# Reading an antibody interface with a Polyporales galactose-binding like protein

Target, a galactose-binding like protein from Polyporales (possibly one domain of it): MKSFFLLTSLAACALAQRMHIQAPTPGQTVSGNGTVTVELEQDPSLGPMRQTSVLIAIASCYDVCDQPDQWSPGTIVYNGGFDPEWNTSAPEKGHYQDFQVQLPGLQPGPIVFQVAHQYQVGGAELQPVFDYATVLVNVV

Starting antibody Fv, heavy and light variable domains: VH: EVQLVQSGAEVKKPGSSVKVSCKASGYNITVAIMHWVRQAPGQGLEWIGEIFAFFGGTNYNQKFKDRATLTVDKSTSTAYMELSSLRSEDTAVYYCARGVIYSNYYGVFDIWGQGTLVTVSS VL: DIQMTQSPSSVSASVGDRVTITCKASQGISNYLAWYQQKPGKSPKLLIYAANNLASGVPSRFSDSGSGTDFTLTISSLQPEDFATYFCQQDFGFPFTFGGGTKVEIK

Predicted starting complex, target first:
Amino acid sequence: MKSFFLLTSLAACALAQRMHIQAPTPGQTVSGNGTVTVELEQDPSLGPMRQTSVLIAIASCYDVCDQPDQWSPGTIVYNGGFDPEWNTSAPEKGHYQDFQVQLPGLQPGPIVFQVAHQYQVGGAELQPVFDYATVLVNVV
Amino acid sequence: EVQLVQSGAEVKKPGSSVKVSCKASGYNITVAIMHWVRQAPGQGLEWIGEIFAFFGGTNYNQKFKDRATLTVDKSTSTAYMELSSLRSEDTAVYYCARGVIYSNYYGVFDIWGQGTLVTVSS
Amino acid sequence: DIQMTQSPSSVSASVGDRVTITCKASQGISNYLAWYQQKPGKSPKLLIYAANNLASGVPSRFSDSGSGTDFTLTISSLQPEDFATYFCQQDFGFPFTFGGGTKVEIK
């Protein structure tokens, strides 16, 4: 009988199936020739889910920061699979994957990390879902 | 200046389809997300779906996914929302709205069209 | 779907009054909340995004507080142009959903 009530609660949770940028944080300072951890977290899904791809790019303020309502890929730093995992040593985090991005000696100033994410959810017939996110950081 | 200008009001019969246009000016329609939202008379707002033409990606509210089709014609800078199998409860003002991608927030609608009244009556 | 519950459904107020409108999400949405103003016969206008960022051109008398599930829009000193209906909206998960609206009326 208690299991039946849990099923009714879980129906509401199936609606929050998105990807989030957990790192870097907005306005974080980074070295222009350093390594930046990009941490992407996938919200849980009640139904079947298949990861398709994620694209991570870097754009200068010249292309994006003056036009925050516009998005276009800059330099692609990752284009491939996404395999978020739950980690017992960080149980408060959901399923996430870290990507180590080496910056190529950028000049000081603001840059934007851009993420485009495609995946699929559903039962007998998987449906595509597309997520997008950005984060502005400051190169020092 | 950024504008979204929508097609005029339409009167439709149940079972038919409607296609609402939304012409964007002042920015590149393909590099921002276009959302569609409706408002029945005296009611709140309901999200229909979104299209990001640069990637060709669409997301639909599950309520509409079998009846709604979102497209963009890059050459005319025009977004379209087509709703089929119309019913009387589809009577609403239909809005296009530009989505801003800011940090993890992209369902933020900063520019709205003027709205298109679609009336479904027998 | 994430349910967004606004209260009150309407409020009668005078120019200069402090007005508060609450919005409650059926689950945690962090700070993934926006507020819109809609005047009769007009399209909605963005006021606040990401729970406490004013949109361009929005007066500082508008503010939001809260996170997680409970959010409050405050108009610190109501002006004649502020009589409108206000909607909250979550962009934490699909489908994006709106509150039922709060109508601010002249007393």

The site is a surface of target strands, including His20 and the stretch from Val129 to Thr134, bordered by loops bearing Arg18, Pro68, Trp71 and Pro73. At the start, heavy-chain CDR-H1 and CDR-H2 gather around target Trp71 and Tyr132, CDR-H3 runs beside target Thr134, and the light chain lies near target Arg18 and His20.

Numbering is sequential along each chain and follows no antibody scheme. Every structure and every effect on binding here is computed, not measured. Each step alters the working design, meaning the best so far, and is compared with it.

## Step 1: heavy-chain V100P

Problem: Heavy-chain Val100, in CDR-H3, only grazes target Pro68. What does proline do here?

Solution: Predicted affinity is lower, and the starting sequence remains the working design. The variant cannot be placed reliably, so contacts offer no explanation. Proline may restrict the backbone in a way that distorts the loop.

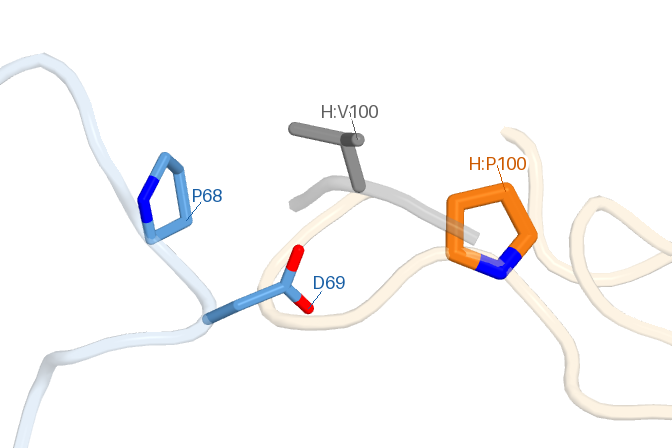
Heavy-chain V100P near target Pro68 and Asp69, with the old side chain gray, the new one orange and target residues blue. Each close-up shows one of several predicted models, with close polar atoms joined by dashes; the text follows the consensus of the predictions, so the two can differ.

## Step 2: heavy-chain G57L and light-chain F92L

Problem: Heavy-chain Gly57, in CDR-H2, scarcely reaches target Phe130 and Tyr132. Light-chain Phe92, in CDR-L3, rests against target Ala16 and His20. How do two leucines fare?

Solution: The modelled interaction gets much stronger, and both replacements enter the working design. Heavy-chain Leu57 lies against target Gln118 and Phe130, while light-chain Leu92 keeps only the Ala16 contact. The pose shifts: heavy-chain Ile33, Glu50 and Phe52 close around target Phe130, and heavy-chain Phe52 and Phe55 leave target Trp71. Burying the Phe130 ring plausibly explains the gain, though this step cannot separate the replacements.

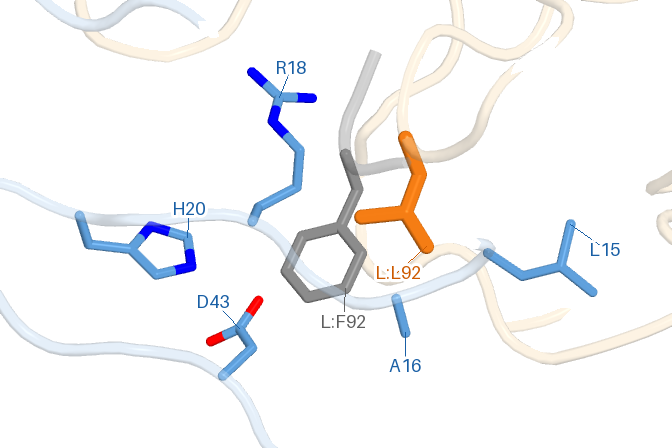
Light-chain F92L with target Leu15, Ala16, Arg18 and His20.

## Step 3: heavy-chain S103Y

Problem: Heavy-chain Ser103, in CDR-H3, forms a backbone-to-backbone hydrogen bond with target Thr134. What follows when it becomes tyrosine?

Solution: The variant is expected to be a stronger binder and becomes the working design. The tyrosine only brushes target Ala133 and Thr134, so its contacts here do not explain the gain.

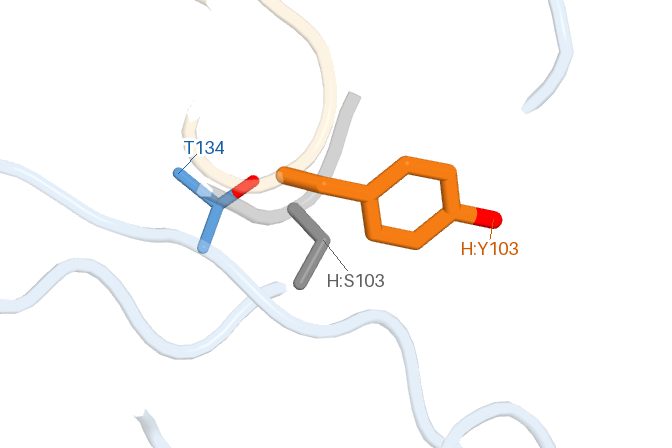
Heavy-chain S103Y beside target Thr134.

## Step 4: heavy-chain F54Y and L57K

Problem: In CDR-H2, heavy-chain Phe54 touches target Ala57, Pro73 and Gly74, and heavy-chain Leu57 touches target Gln118 and Phe130. What comes of adding a hydroxyl at one and a positive charge at the other?

Solution: Predicted affinity is far lower, and neither replacement is kept. No dependable pose emerges. Lysine's charge may suit the nonpolar surroundings of target Phe130 poorly, but either replacement could contribute.

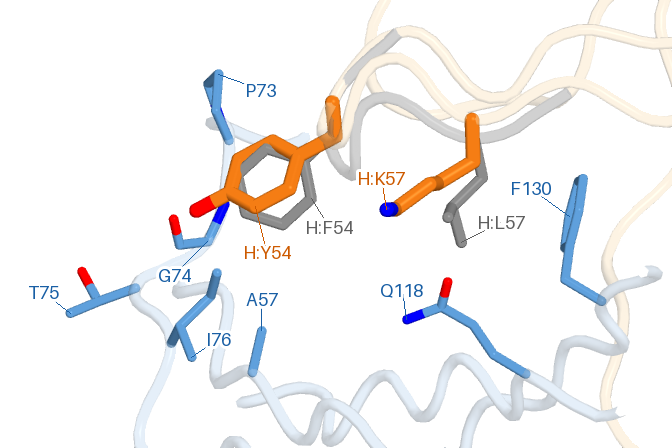
Heavy-chain F54Y and L57K laid onto the earlier design's pose, with target Ala57, Pro73, Gly74, Gln118 and Phe130.

## Step 5: heavy-chain L57I

Problem: Heavy-chain Leu57 sits against target Gln118 and Phe130. How does its isomer compare?

Solution: The modelled interaction gets weaker, so leucine stays. Isoleucine reaches the same target residues, which suggests that shape matters: branching closer to the backbone may give a poorer fit.

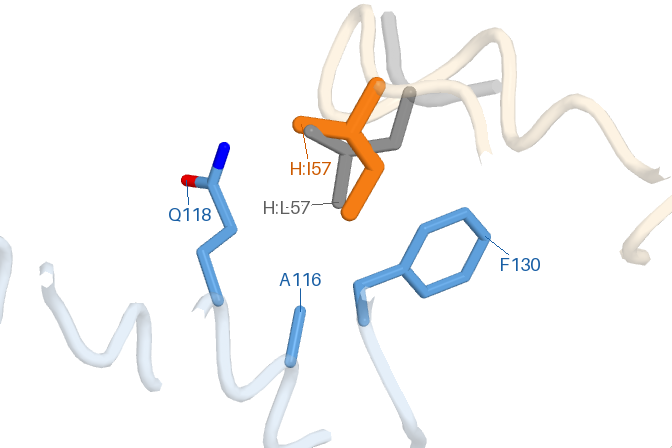
Heavy-chain L57I with target Ala116, Gln118 and Phe130.

## Step 6: heavy-chain F52Y and Y106T

Problem: Heavy-chain Phe52, in CDR-H2, meets target Phe130 and Tyr132. Heavy-chain Tyr106, in CDR-H3, lies across target Arg18, Asp131 and Tyr132, hydrogen bonding to Asp131. What do tyrosine and threonine, respectively, change?

Solution: A weaker binder is expected, and the working design stands. Heavy-chain Tyr52 keeps its aromatic neighbors and adds a hydrogen bond to target Gln114. Heavy-chain Thr106 still touches target Tyr132 and bonds to its backbone and to Arg18, but loses Asp131. The new bonds may not repay the loss of a broad ring or the burial of a hydroxyl; the two effects are not separated.

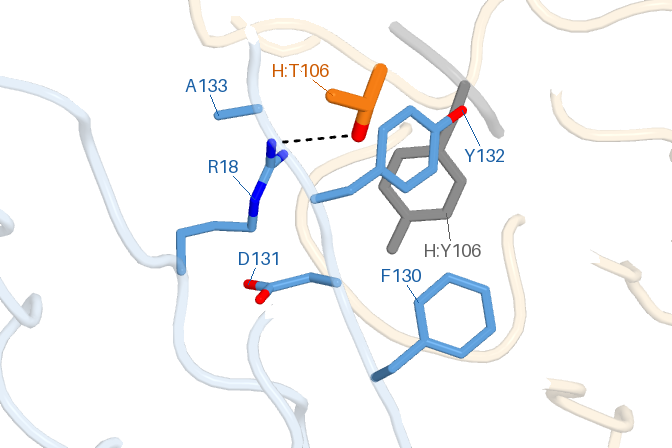
Heavy-chain Y106T with target Arg18, Asp131 and Tyr132.

## Step 7: heavy-chain I101S

Problem: Heavy-chain Ile101, in CDR-H3, now leans on target Pro68. What is the effect of a small, polar serine?

Solution: Predicted affinity is higher, and the replacement joins the working design. Serine nestles against target Tyr132 and Thr134, hydrogen bonding to both the backbone and side chain of Thr134. Heavy-chain Tyr103 gains contact with target Val135, while heavy-chain Asn104 meets target His20 and bonds to the Ile21 backbone. The smaller residue probably lets the loop settle against the strands.

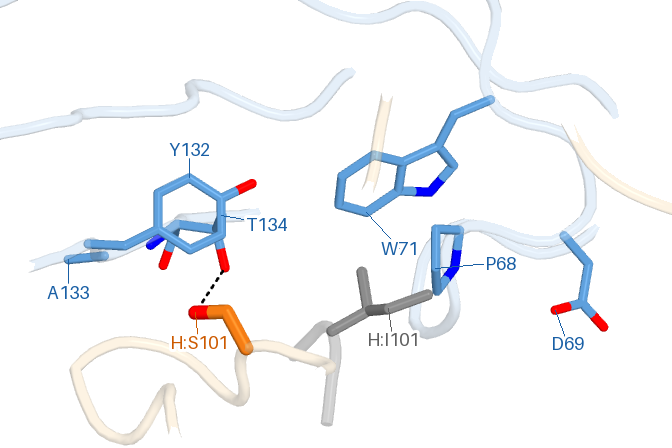
Heavy-chain I101S with target Pro68, Tyr132 and Thr134.

## Step 8: light-chain L92F

Problem: Light-chain Leu92 now hydrogen bonds through its backbone to target Arg18. What happens if phenylalanine returns?

Solution: Predicted affinity is about the same, and leucine is retained. The ring rests on target Leu15 and Ala16. This indifference suggests that heavy-chain G57L supplies most of the gain in step 2.

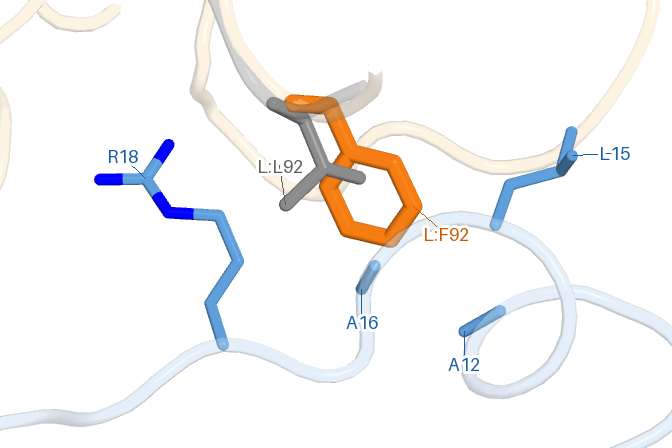
Light-chain L92F with target Leu15, Ala16 and Arg18.

## Step 9: light-chain L92V

Problem: Light-chain Leu92, with its backbone bond to target Arg18, is shortened to valine. How does the design respond?

Solution: The modelled interaction hardly changes, and leucine stays. Valine touches target Leu15, while heavy-chain Ser101 loses its bond to the target Thr134 backbone. Light-chain position 92 seems to accept nonpolar side chains of several sizes.

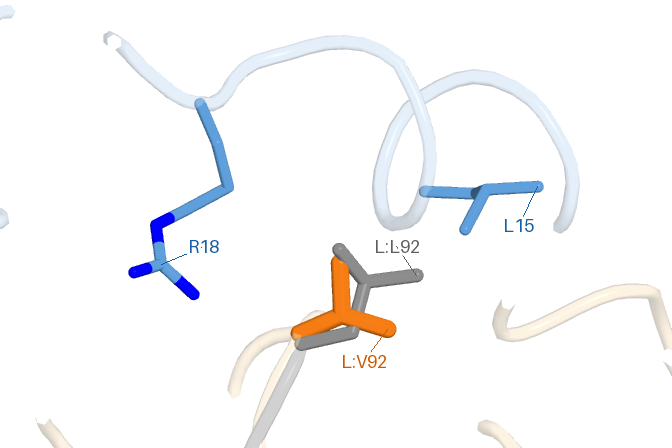
Light-chain L92V with target Leu15 and Arg18.

## Step 10: heavy-chain N28V

Problem: Heavy-chain Asn28, in CDR-H1, makes glancing contact with target Pro73. What does nonpolar valine bring?

Solution: Expected binding is much as before, and the replacement is not kept. Valine skims target Trp71 and Pro73, and heavy-chain Val31 loses its contact with that proline. The position is probably too peripheral to matter much.

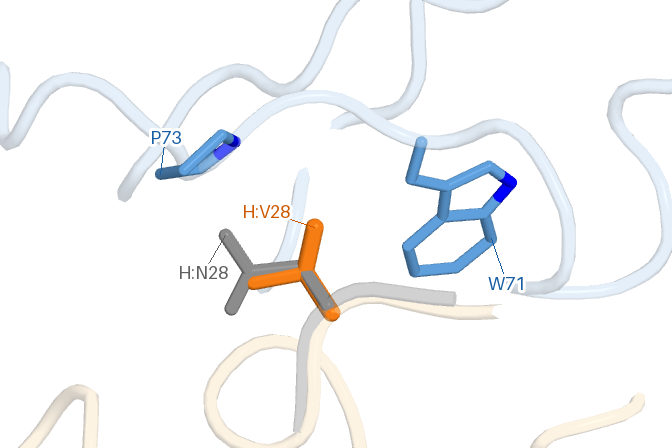
Heavy-chain N28V near target Trp71 and Pro73.

## Step 11: heavy-chain T58Y

Problem: Heavy-chain Thr58, in CDR-H2, lies just within reach of target Phe130. How does a large aromatic residue fare?

Solution: Predicted affinity stays roughly level, so threonine remains. Tyrosine makes equally faint contact, although light-chain Tyr32 gains a hydrogen bond to target His20. The added ring may point away from the target.

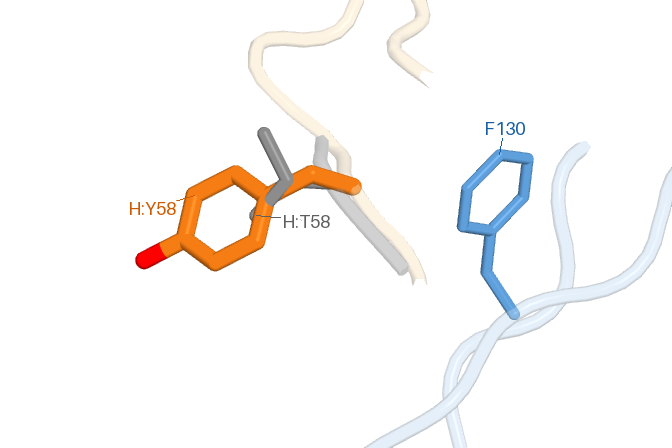
Heavy-chain T58Y near target Phe130.

## Step 12: heavy-chain F54D

Problem: Heavy-chain Phe54 now covers target Ala57, Gly74 and Ile76. What results from a short, negatively charged aspartate?

Solution: The variant is expected to bind about equally well, and phenylalanine stays. Aspartate hydrogen bonds to the target Gly74 backbone, while heavy-chain Phe55 and Gln62 lose contact with target Ala116 and Gln127, respectively. The bond may offset the lost packing. This tolerance points toward L57K as the main liability in step 4, without proving it.

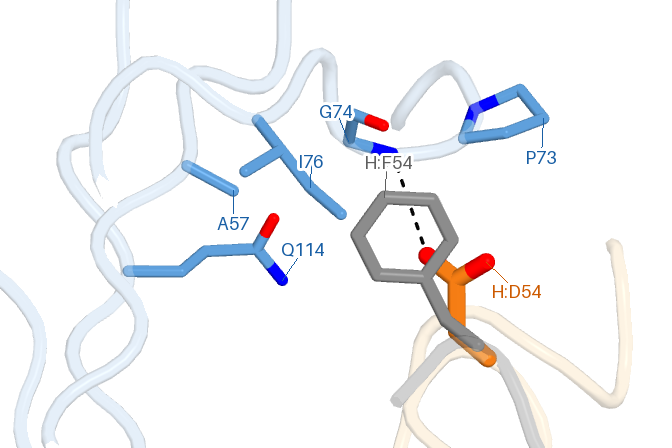
Heavy-chain F54D with target Ala57, Gly74 and Ile76.

## Step 13: heavy-chain L57E

Problem: Heavy-chain Leu57 contacts both polar Gln118 and aromatic Phe130 on the target. How does glutamate compare?

Solution: Predicted affinity is lower, and leucine holds its place. Glutamate keeps both contacts and adds a hydrogen bond to target Gln118. Stripping water from a charge beside the ring probably costs more than that bond returns.

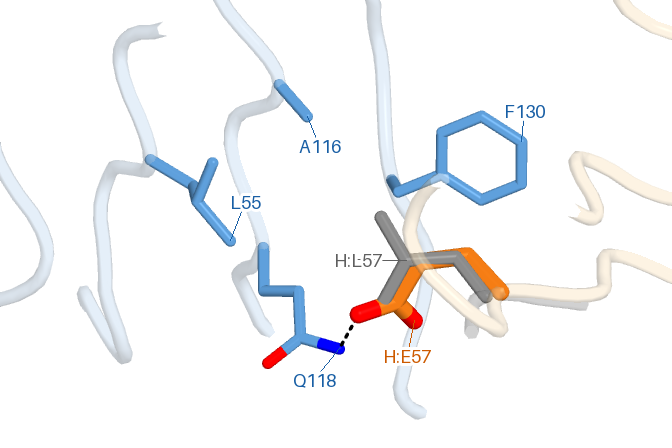
Heavy-chain L57E with target Leu55, Ala116, Gln118 and Phe130.

## Step 14: heavy-chain L57H

Problem: Heavy-chain Leu57 spans target Gln118 and Phe130. What does histidine's polar ring do there?

Solution: The modelled interaction gets weaker, leaving the working design unchanged. Histidine touches target Phe130 but loses Gln118. Taken together, the variants suggest that this spot prefers both leucine's nonpolar character and its shape.

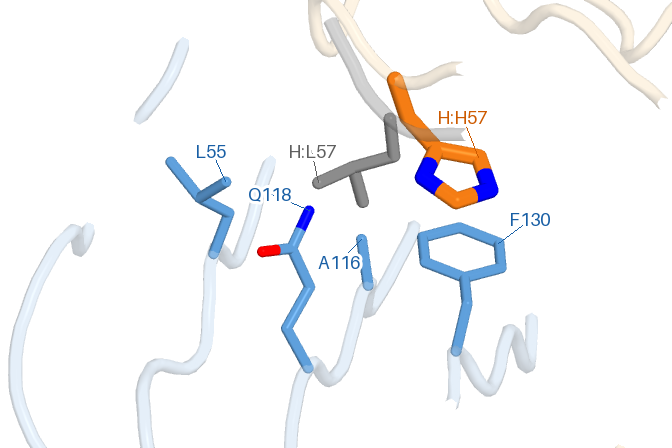
Heavy-chain L57H with target Leu55, Ala116, Gln118 and Phe130.

## Step 15: heavy-chain Y106N and D110I

Problem: In CDR-H3, heavy-chain Tyr106 covers target Arg18, Asp131 and Tyr132 and now bonds to the Phe130 backbone. Heavy-chain Asp110 just brushes target Gln67. What follows from asparagine and isoleucine, respectively?

Solution: A much weaker binder is expected, and both replacements are dropped. Asparagine retains only target Tyr132, bonding to its backbone, and isoleucine finds no consistent target partner. Heavy-chain Arg98 loses contact with target Pro68, and heavy-chain Ser101 loses part of its hold on target Thr134. Removing the ring is a plausible cause, as in step 6, but D110I may also disturb the loop's base.

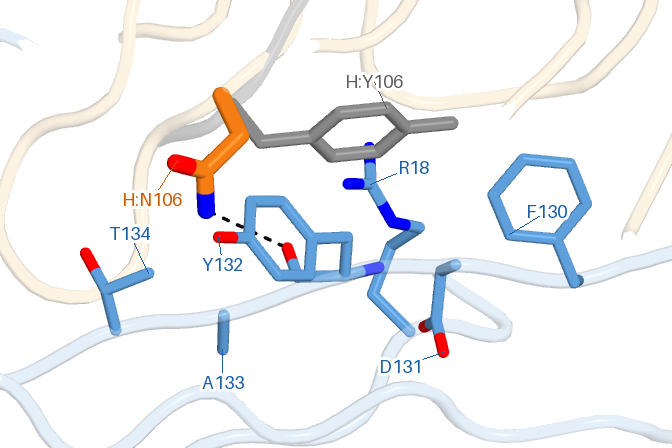
Heavy-chain Y106N with target Arg18, Phe130, Asp131 and Tyr132.

## The resulting design

The best design of the series carries heavy-chain G57L, I101S and S103Y with light-chain F92L. Its predicted affinity is far higher than the starting design's, and its interface is modelled with confidence.

Final sequence: VH: EVQLVQSGAEVKKPGSSVKVSCKASGYNITVAIMHWVRQAPGQGLEWIGEIFAFFGLTNYNQKFKDRATLTVDKSTSTAYMELSSLRSEDTAVYYCARGVSYYNYYGVFDIWGQGTLVTVSS VL: DIQMTQSPSSVSASVGDRVTITCKASQGISNYLAWYQQKPGKSPKLLIYAANNLASGVPSRFSDSGSGTDFTLTISSLQPEDFATYFCQQDLGFPFTFGGGTKVEIK

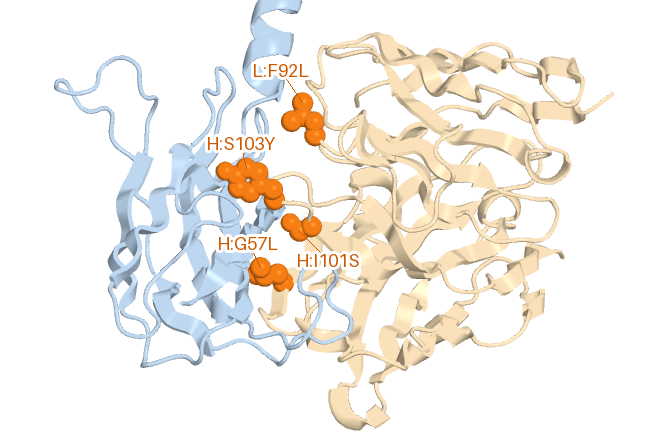
The whole final complex, with the target pale blue, the binder pale orange and side chains that differ from the start as orange spheres.

## What this target wants from a binder

The predictions favor a largely nonpolar enclosure for target Phe130 and Tyr132. Heavy-chain Ile33 and Phe52 touch both rings, and heavy-chain Leu57 bridges target Phe130 and Gln118. Leucine is the best residue tried at that position; charge, a polar ring and branching near the backbone are best avoided.

Along the target strand from Asp131 to Val135, the predictions favor small, hydrogen-bonding serine at heavy-chain 101 and tyrosine at heavy-chain 103. They also support keeping heavy-chain Tyr106, though it is replaced only alongside other changes, and avoiding proline at heavy-chain 100.

Heavy-chain 28, 54 and 58 and light-chain 92 tolerate the replacements tried singly, with little change in predicted affinity. In the core, an added hydrogen bond is not enough: the predictions favor it where the surrounding packing improves too.